The starting design is an antibody Fv against the carrier domain of the nonribosomal peptide synthetase NotE from Aspergillus sp. Every structure and outcome here reflects how a prediction model sees the interface, and none was measured.

Target sequence: PPTTATEHALQQLYADVLELPIMRISMEDSFVRLGGDSIMAVRLVGAARQAGLVLDIRDVLGTARLEEQARKATPVS

Starting design: VH: EVQLVQSGAEVKKPGESLKISCKGSGYDFTKGASGWVRQMPGKGLEWMGDIIPRSGITYYSEKFKVQVTISADKSISTAYLQWSSLKASDTAMYYCARYPTKNKNALEYWGQGTLVTVSS VL: DIVMTQTPLSLSVTPGQPASISCRSSQSLVHYDGINLLHWYLQKPGQSPQLLIYEASNRYEGVPDRFSGSGSGTDFTLKISRVEAEDVGVYYCMQGLPDPITFGQGTKVEIK

Computed backbone of the complex, before any changes:
Amino acid sequence: PPTTATEHALQQLYADVLELPIMRISMEDSFVRLGGDSIMAVRLVGAARQAGLVLDIRDVLGTARLEEQARKATPVS
Amino acid sequence: EVQLVQSGAEVKKPGESLKISCKGSGYDFTKGASGWVRQMPGKGLEWMGDIIPRSGITYYSEKFKVQVTISADKSISTAYLQWSSLKASDTAMYYCARYPTKNKNALEYWGQGTLVTVSS
Amino acid sequence: DIVMTQTPLSLSVTPGQPASISCRSSQSLVHYDGINLLHWYLQKPGQSPQLLIYEASNRYEGVPDRFSGSGSGTDFTLKISRVEAEDVGVYYCMQGLPDPITFGQGTKVEIK
């Protein structure tokens, strides 16, 4: 389960973009492991920005876990 | 219209293998999850496990983890439940169900059930 | 595993009278966002289960307003304000927290 507001927000964004049950998205999952592709990754980054978070698309397409991405996320200035 | 159509009733002997199916229509099969629920004769409902068809990741109840295999074929929008070696105690009604992204694991749509009878 | 306990296990109700079913969980069902992950199903005789109430209190599409759900945390209630013949069957609560998802034992509702 998420332990921070940012982790919870990112979990929701994953669920929305991947269209998966939110309760099946763990903090140890990566976007690609859950079946995300490059088109979905662009949508995730865009949706995150609208929610006030800047994500690195290289992490999204890599092996970075959701918890790691949440730690690295920066606020939109 | 969302529909989950399961394969027909099965009569088997102990030790035989079996694979039953659940075909989804009226929605994108790669969205959400497909689950399986057992109901033994005269008993309540037991969650067995589910699969995320997009990723292939499966989740099992500890009770069923080594007894069954859950799988899916995205190309034909079908989830499967299979046994390598049936026991008489596997006699039950088996339902498939769909979890949408909403309703936090609520089983929104259910198949009609597949009756599996295992007897010598 | 989260144990879901329903009471009573059986009800015999005069048509038009209210019915109330309790569901208690061994752990809190409150999700991080404050939502209770408790769902109610009805299995009519010879049929598959059908969703009635999701997230403790939300009626599913097409469910009559005589059905209502309430409660939070560990204690939940399903109420039928006026039981009709079509309401007979077995009612189950289910918790939606993963690993594993669990059901109550069921409550059989009959018309007397």

Numbering is sequential along each chain, and binder residues are marked VH or VL. The Fv sits over target residues 18–24. VH K31 forms a salt bridge with target E19, while VH D50 and VL D99 pair with target R24. VH CDR-H2 also covers target L34, and VL rests against target H8 and M23.

## Variant 1

VH Y59 lies against target R24 and hydrogen-bonds to its backbone, VL L37 contacts target M23, and VL G96 grazes it. What do VH Y59T, VL L37D and VL G96K do?

Prediction: Predicted binding is greatly reduced, and no reliable pose emerges. Losing the ring and placing charges beside a methionine may both contribute.

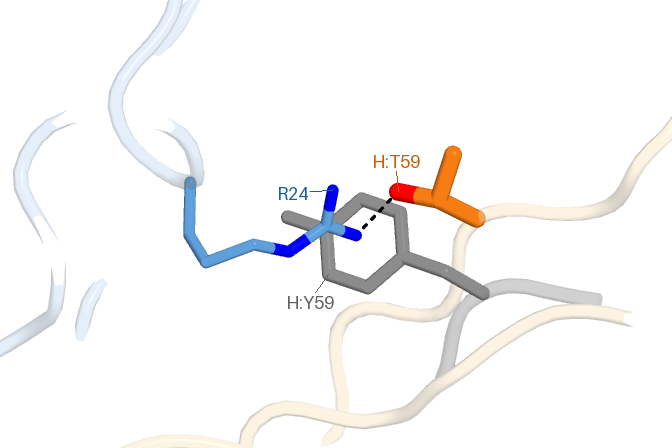
VH Y59T beside target R24, with the old side chain gray, the new one orange and the target blue. Each close-up shows one of several predicted models, with close polar atoms joined by dashes; only those that persist from model to model count as bonds in the text.

## Variant 2

VH N105 lightly brushes target P21 and M23. What if VH N105R accompanies VH Y59L, next to target R24?

Prediction: This is a much poorer predicted binder. Its placement is too uncertain for contacts to explain why.

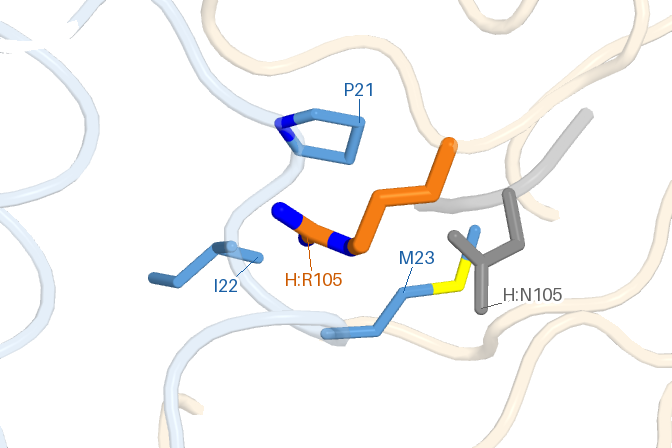
VH N105R with target P21, I22 and M23.

## Variant 3

VL Y32 rests on target H8, which VL D33 only skims. How do VL Y32W and D33N fare with VL G96T, near target M23?

Prediction: Predicted affinity increases greatly, and all three mutations carry forward. VL W32 stays on target H8 and hydrogen-bonds to Q11, while VL N33 and T96 make only glancing contact. VH N105 gains a hydrogen bond to the target I22 backbone, though VH I52 leaves target R24. The new bonds may explain the gain, but no single mutation can be credited.

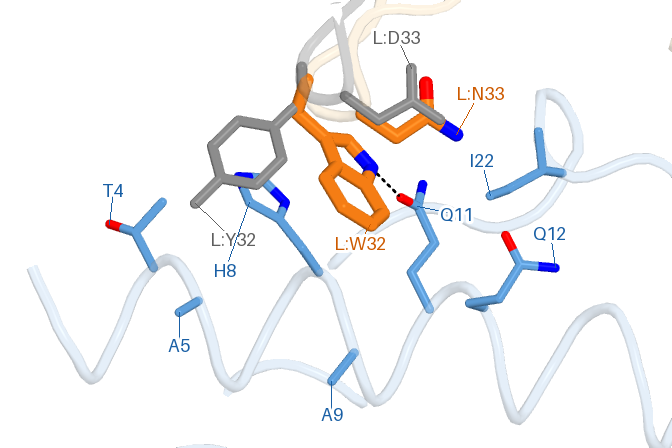
VL Y32W and D33N with target H8, Q11 and I22.

## Variant 4

VH K31 pairs with target E19, VH S55 meets target L34, and VH Y59 flanks target R24. What follows from VH K31Y, S55I and Y59D?

Prediction: Against the new best design so far, the set is predicted to be very harmful. VH D59 gains a salt bridge to target R24, but the one to E19 disappears. The pose shifts and VH I57 leaves target R33 and L34, possibly displaced by the bulkier VH I55.

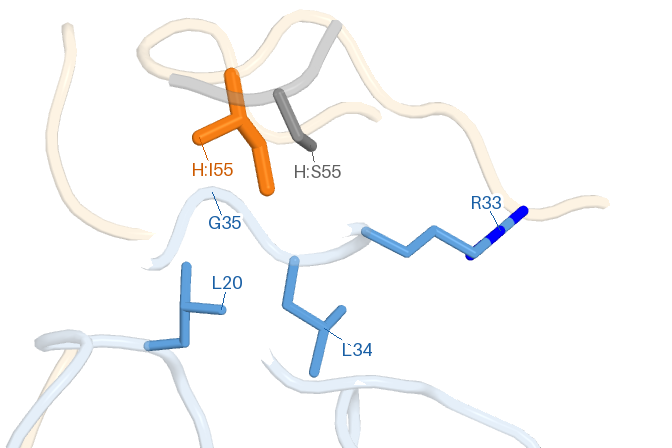
VH S55I among target L20, R33 and L34.

## Variant 5

VH K31 and VL D99 form salt bridges to target E19 and R24, and VL H31 now touches target I22. What about VH K31H, VL H31L and VL D99Y?

Prediction: Predicted affinity decreases sharply. The replacements still touch their partners, but neither salt bridge survives, suggesting that packing cannot replace charge pairing here.

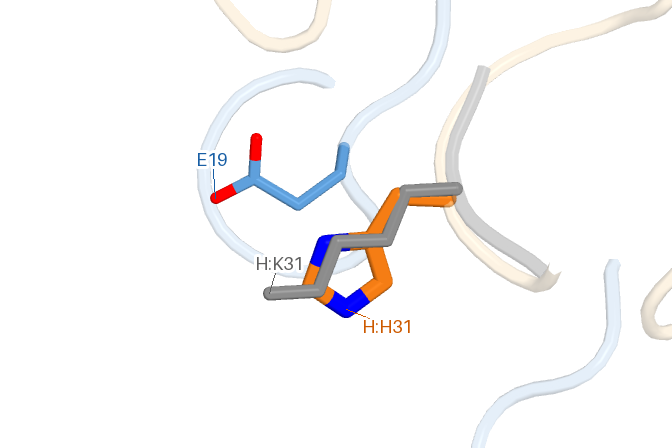
VH K31H beside target E19.

## Variant 6

VH Y59 contacts target R24, VH N105 bonds to the target I22 backbone, and VL T96 grazes target M23. How do VH Y59D, VH N105H and VL T96L compare?

Prediction: The variant is a far poorer predicted binder, with no dependable pose. Histidine may fail to reproduce the asparagine's hydrogen bond, though the other mutations could matter as much.

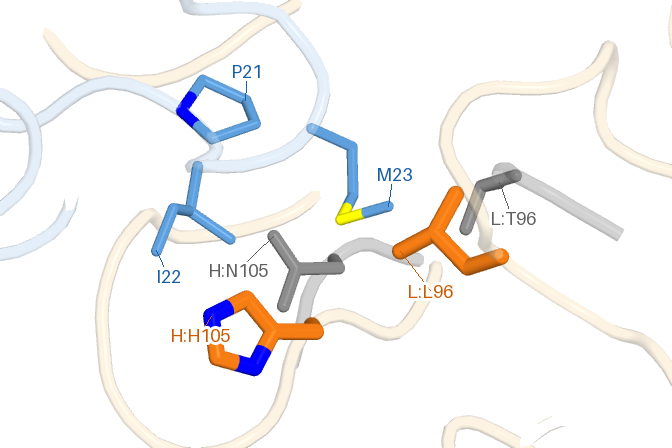
VH N105H and VL T96L with target P21, I22 and M23.

## Variant 7

What happens at those same VH positions, facing target R24 and I22, with Y59F and N105Y?

Prediction: Predicted binding is reduced. VH F59 still lies against target R24, while VH Y105 touches target I22 without the backbone hydrogen bond. That loss is a plausible cause.

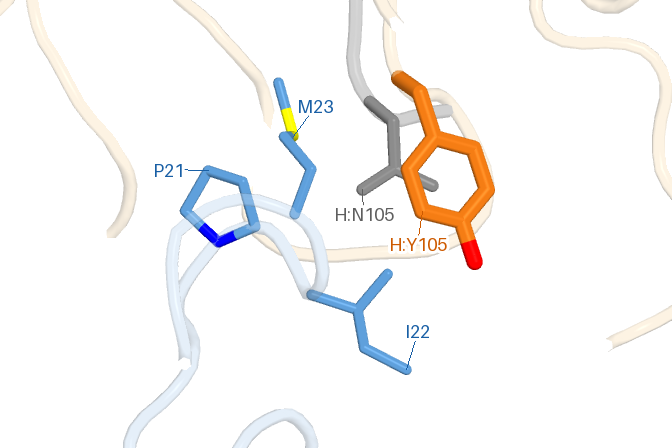
VH N105Y near target P21, I22 and M23.

## Variant 8

VH A33 and Y99 meet target P21, the tyrosine also reaches M23, and VH T101 touches target E19. What do VH A33F, Y99V and T101K bring?

Prediction: Together they are predicted to be very harmful. VH F33 extends to target M23 and R24, but VH V99 loses target M23, VH K101 makes little contact, and VH N105 loses its backbone bond. CDR-H3 probably sits less snugly.

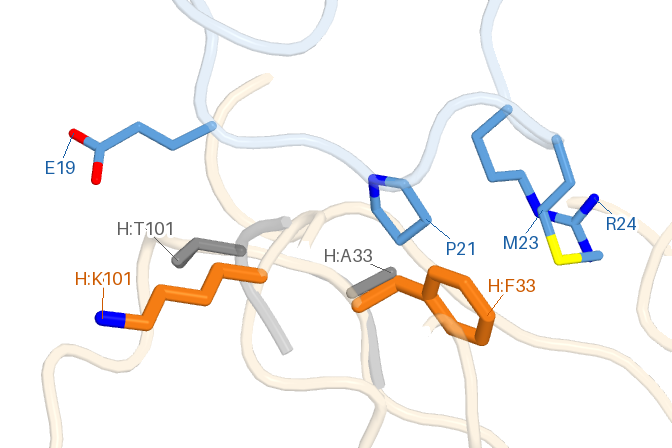
VH A33F and T101K with target E19, P21, M23 and R24.

## Variant 9

VH K31 pairs with target E19, and VL W32 engages target H8 and Q11. What changes with VH K31R and VL W32N?

Prediction: Predicted binding is essentially unchanged, and neither mutation is kept. VH R31 preserves the salt bridge, though near the like-charged target R43. VL N32 touches target H8 without bonding to Q11, so tryptophan appears dispensable.

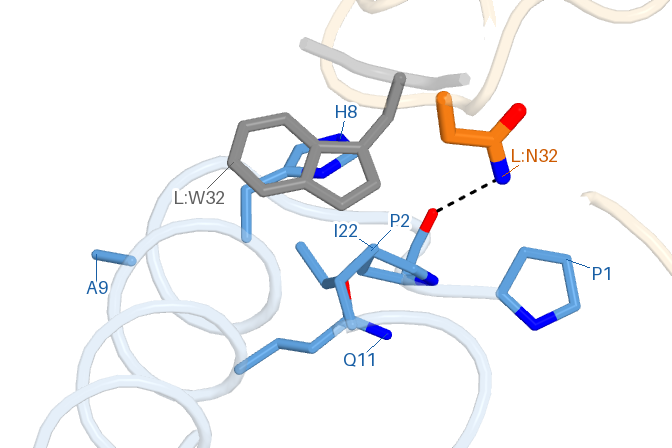
VL W32N with target H8, A9 and Q11.

## Variant 10

VH G32 and R54 hydrogen-bond to the target backbone at E19 and L18, respectively. What if VH G32D and R54D join VL W32Y, beside target H8?

Prediction: Predicted affinity decreases steeply. Neither aspartate keeps a stable contact, and the pose shifts, with VL gaining contacts around target H8. Lost backbone bonds and repulsion from target E19 are likely reasons.

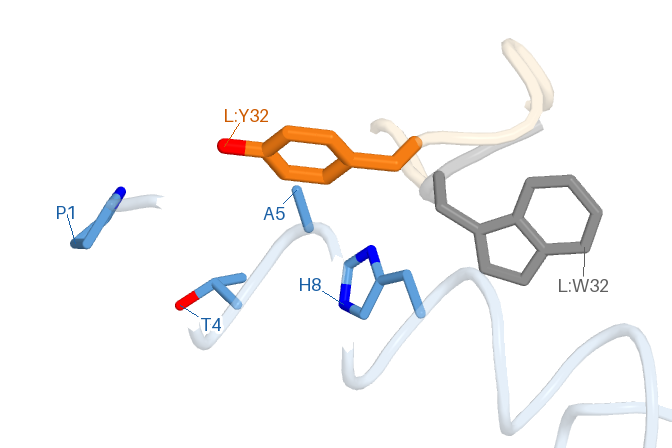
VL W32Y with target T4, A5 and H8, the old binder overlaid on the new pose.

## Variant 11

VH S55 lies against target L34, and VH T101 against target E19. What is the effect of VH S55A and T101G?

Prediction: Predicted binding is improved, making this the best design so far. VH A55 retains target L34, and VH G101 forms a backbone-to-backbone hydrogen bond with target L20. VH R54 adds a bond to the target G35 backbone, and VH I52 regains target R24. Smaller residues may let both loops settle closer.

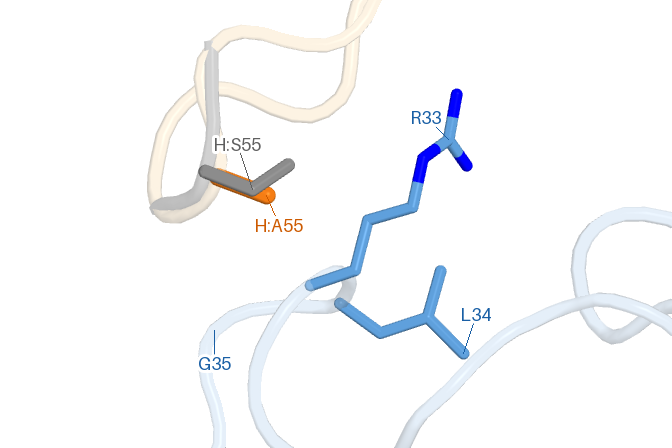
VH S55A beside target R33, L34 and G35.

## Variant 12

VH I57 covers target R33 and L34, VH Y59 flanks target R24, and VL I101 skims target M23 and R24. How do VH I57W, VH Y59W and VL I101Q fare?

Prediction: The result is a much poorer predicted binder. VH W57 bonds to the target R33 backbone but gives up L34, while the other positions keep their partners. The large rings may fit poorly.

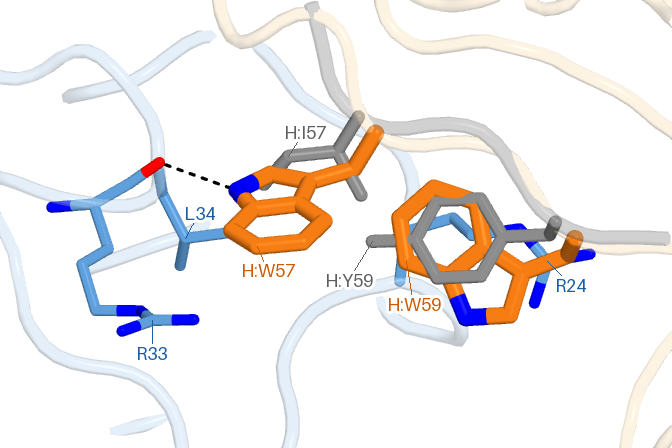
VH I57W and Y59W with target R24, R33 and L34.

## Variant 13

VH Y59 touches target R24, VH G101 bonds to target L20, and VL T96 now rests on target M23. What comes of VH Y59D, VH G101Y and VL T96W?

Prediction: Predicted affinity decreases. The rings add packing, and VH D59 touches target R24 without a salt bridge. Hydrogen bonds to the target backbone at L20, I22 and G35 vanish, which probably outweighs the extra contact.

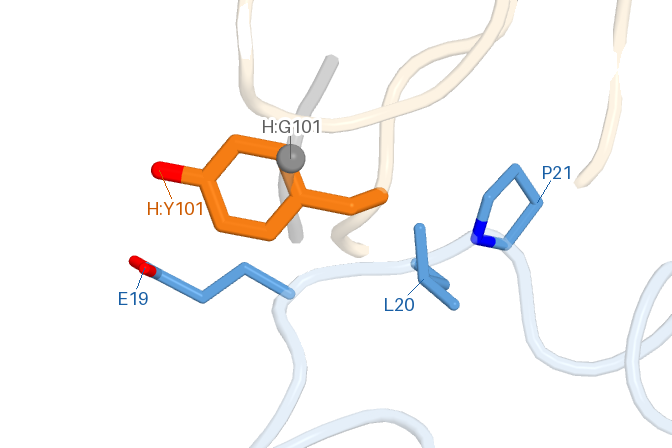
VH G101Y with target E19, L20 and P21.

## Variant 14

VH G32 bonds to target E19, VH D50 pairs with target R24, and VH A55 meets target L34. What about VH G32R, D50W and A55E?

Prediction: The combination is predicted to be very harmful, and it cannot be placed with confidence. Removing an acidic partner of target R24 while adding bulk is a possible cause.

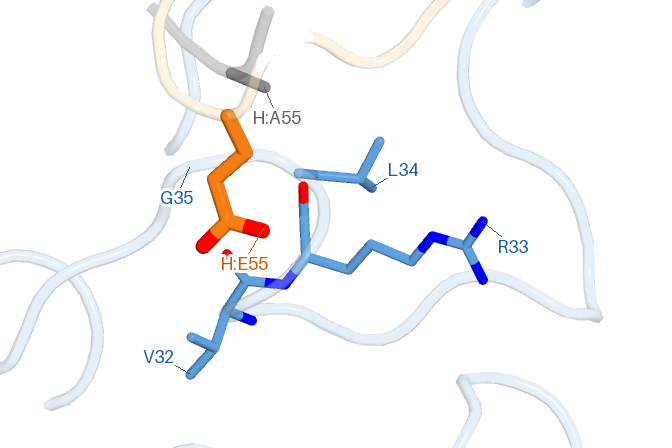
VH A55E near target R33, L34 and G35.

## Variant 15

VH A55 contacts target L34, and VL N33 just reaches target Q12. What do VH A55Y and VL N33D do?

Prediction: Predicted binding is greatly reduced, leaving no trustworthy pose. The starting design accommodates VL D33, so crowding by the tyrosine seems the likelier cause, although neither mutation is tested alone.

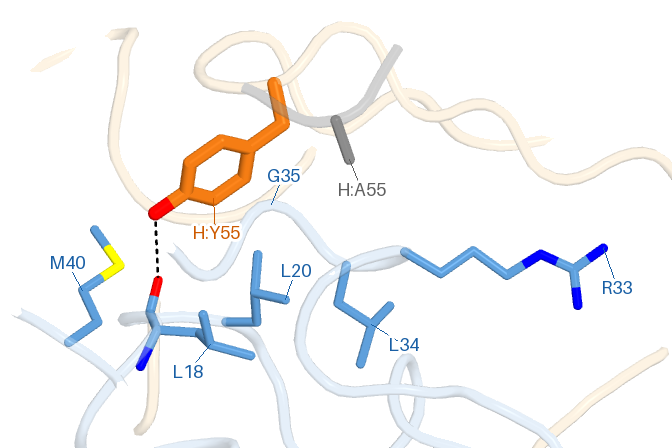
VH A55Y among target L20, L34 and M40.

## What the target wants

Variant 11 is the best overall and a far better predicted binder than the start, with a confidently modelled interface. It carries VH S55A and T101G plus VL Y32W, D33N and G96T.

Final design: VH: EVQLVQSGAEVKKPGESLKISCKGSGYDFTKGASGWVRQMPGKGLEWMGDIIPRAGITYYSEKFKVQVTISADKSISTAYLQWSSLKASDTAMYYCARYPGKNKNALEYWGQGTLVTVSS VL: DIVMTQTPLSLSVTPGQPASISCRSSQSLVHWNGINLLHWYLQKPGQSPQLLIYEASNRYEGVPDRFSGSGSGTDFTLKISRVEAEDVGVYYCMQTLPDPITFGQGTKVEIK

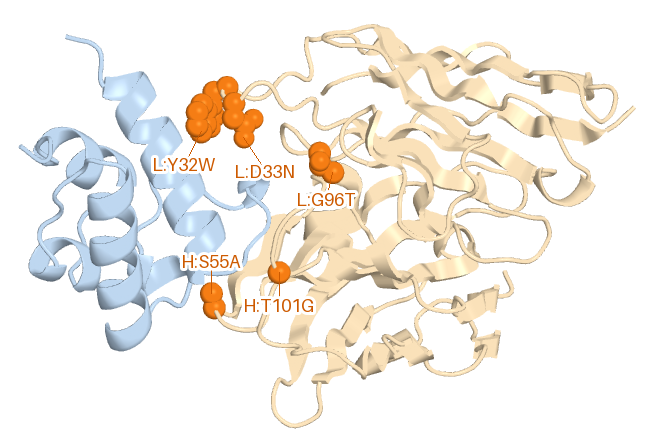
The final complex, with the target pale blue, the binder pale orange and the mutated side chains as orange spheres.

The predictions favor matched charges: lysine or arginine at VH 31 for target E19, and aspartates at VH 50 and VL 99 for target R24. They also favor hydrogen bonds to the target backbone from VH G32, R54, G101 and N105, apparently helped by small residues at VH 55 and 101.

Nonpolar and aromatic side chains surround these bonds, with VH I57 on target L34, VH Y99 on target P21 and M23, and VH Y59 on target R24. Every variant replacing VH Y59 is a poorer predicted binder, though each carries other mutations. VL 32, facing target H8, seems more tolerant.

The predictions argue against removing the salt bridges, placing acids near target E19, enlarging VH 55, or trading backbone hydrogen bonds for bulk.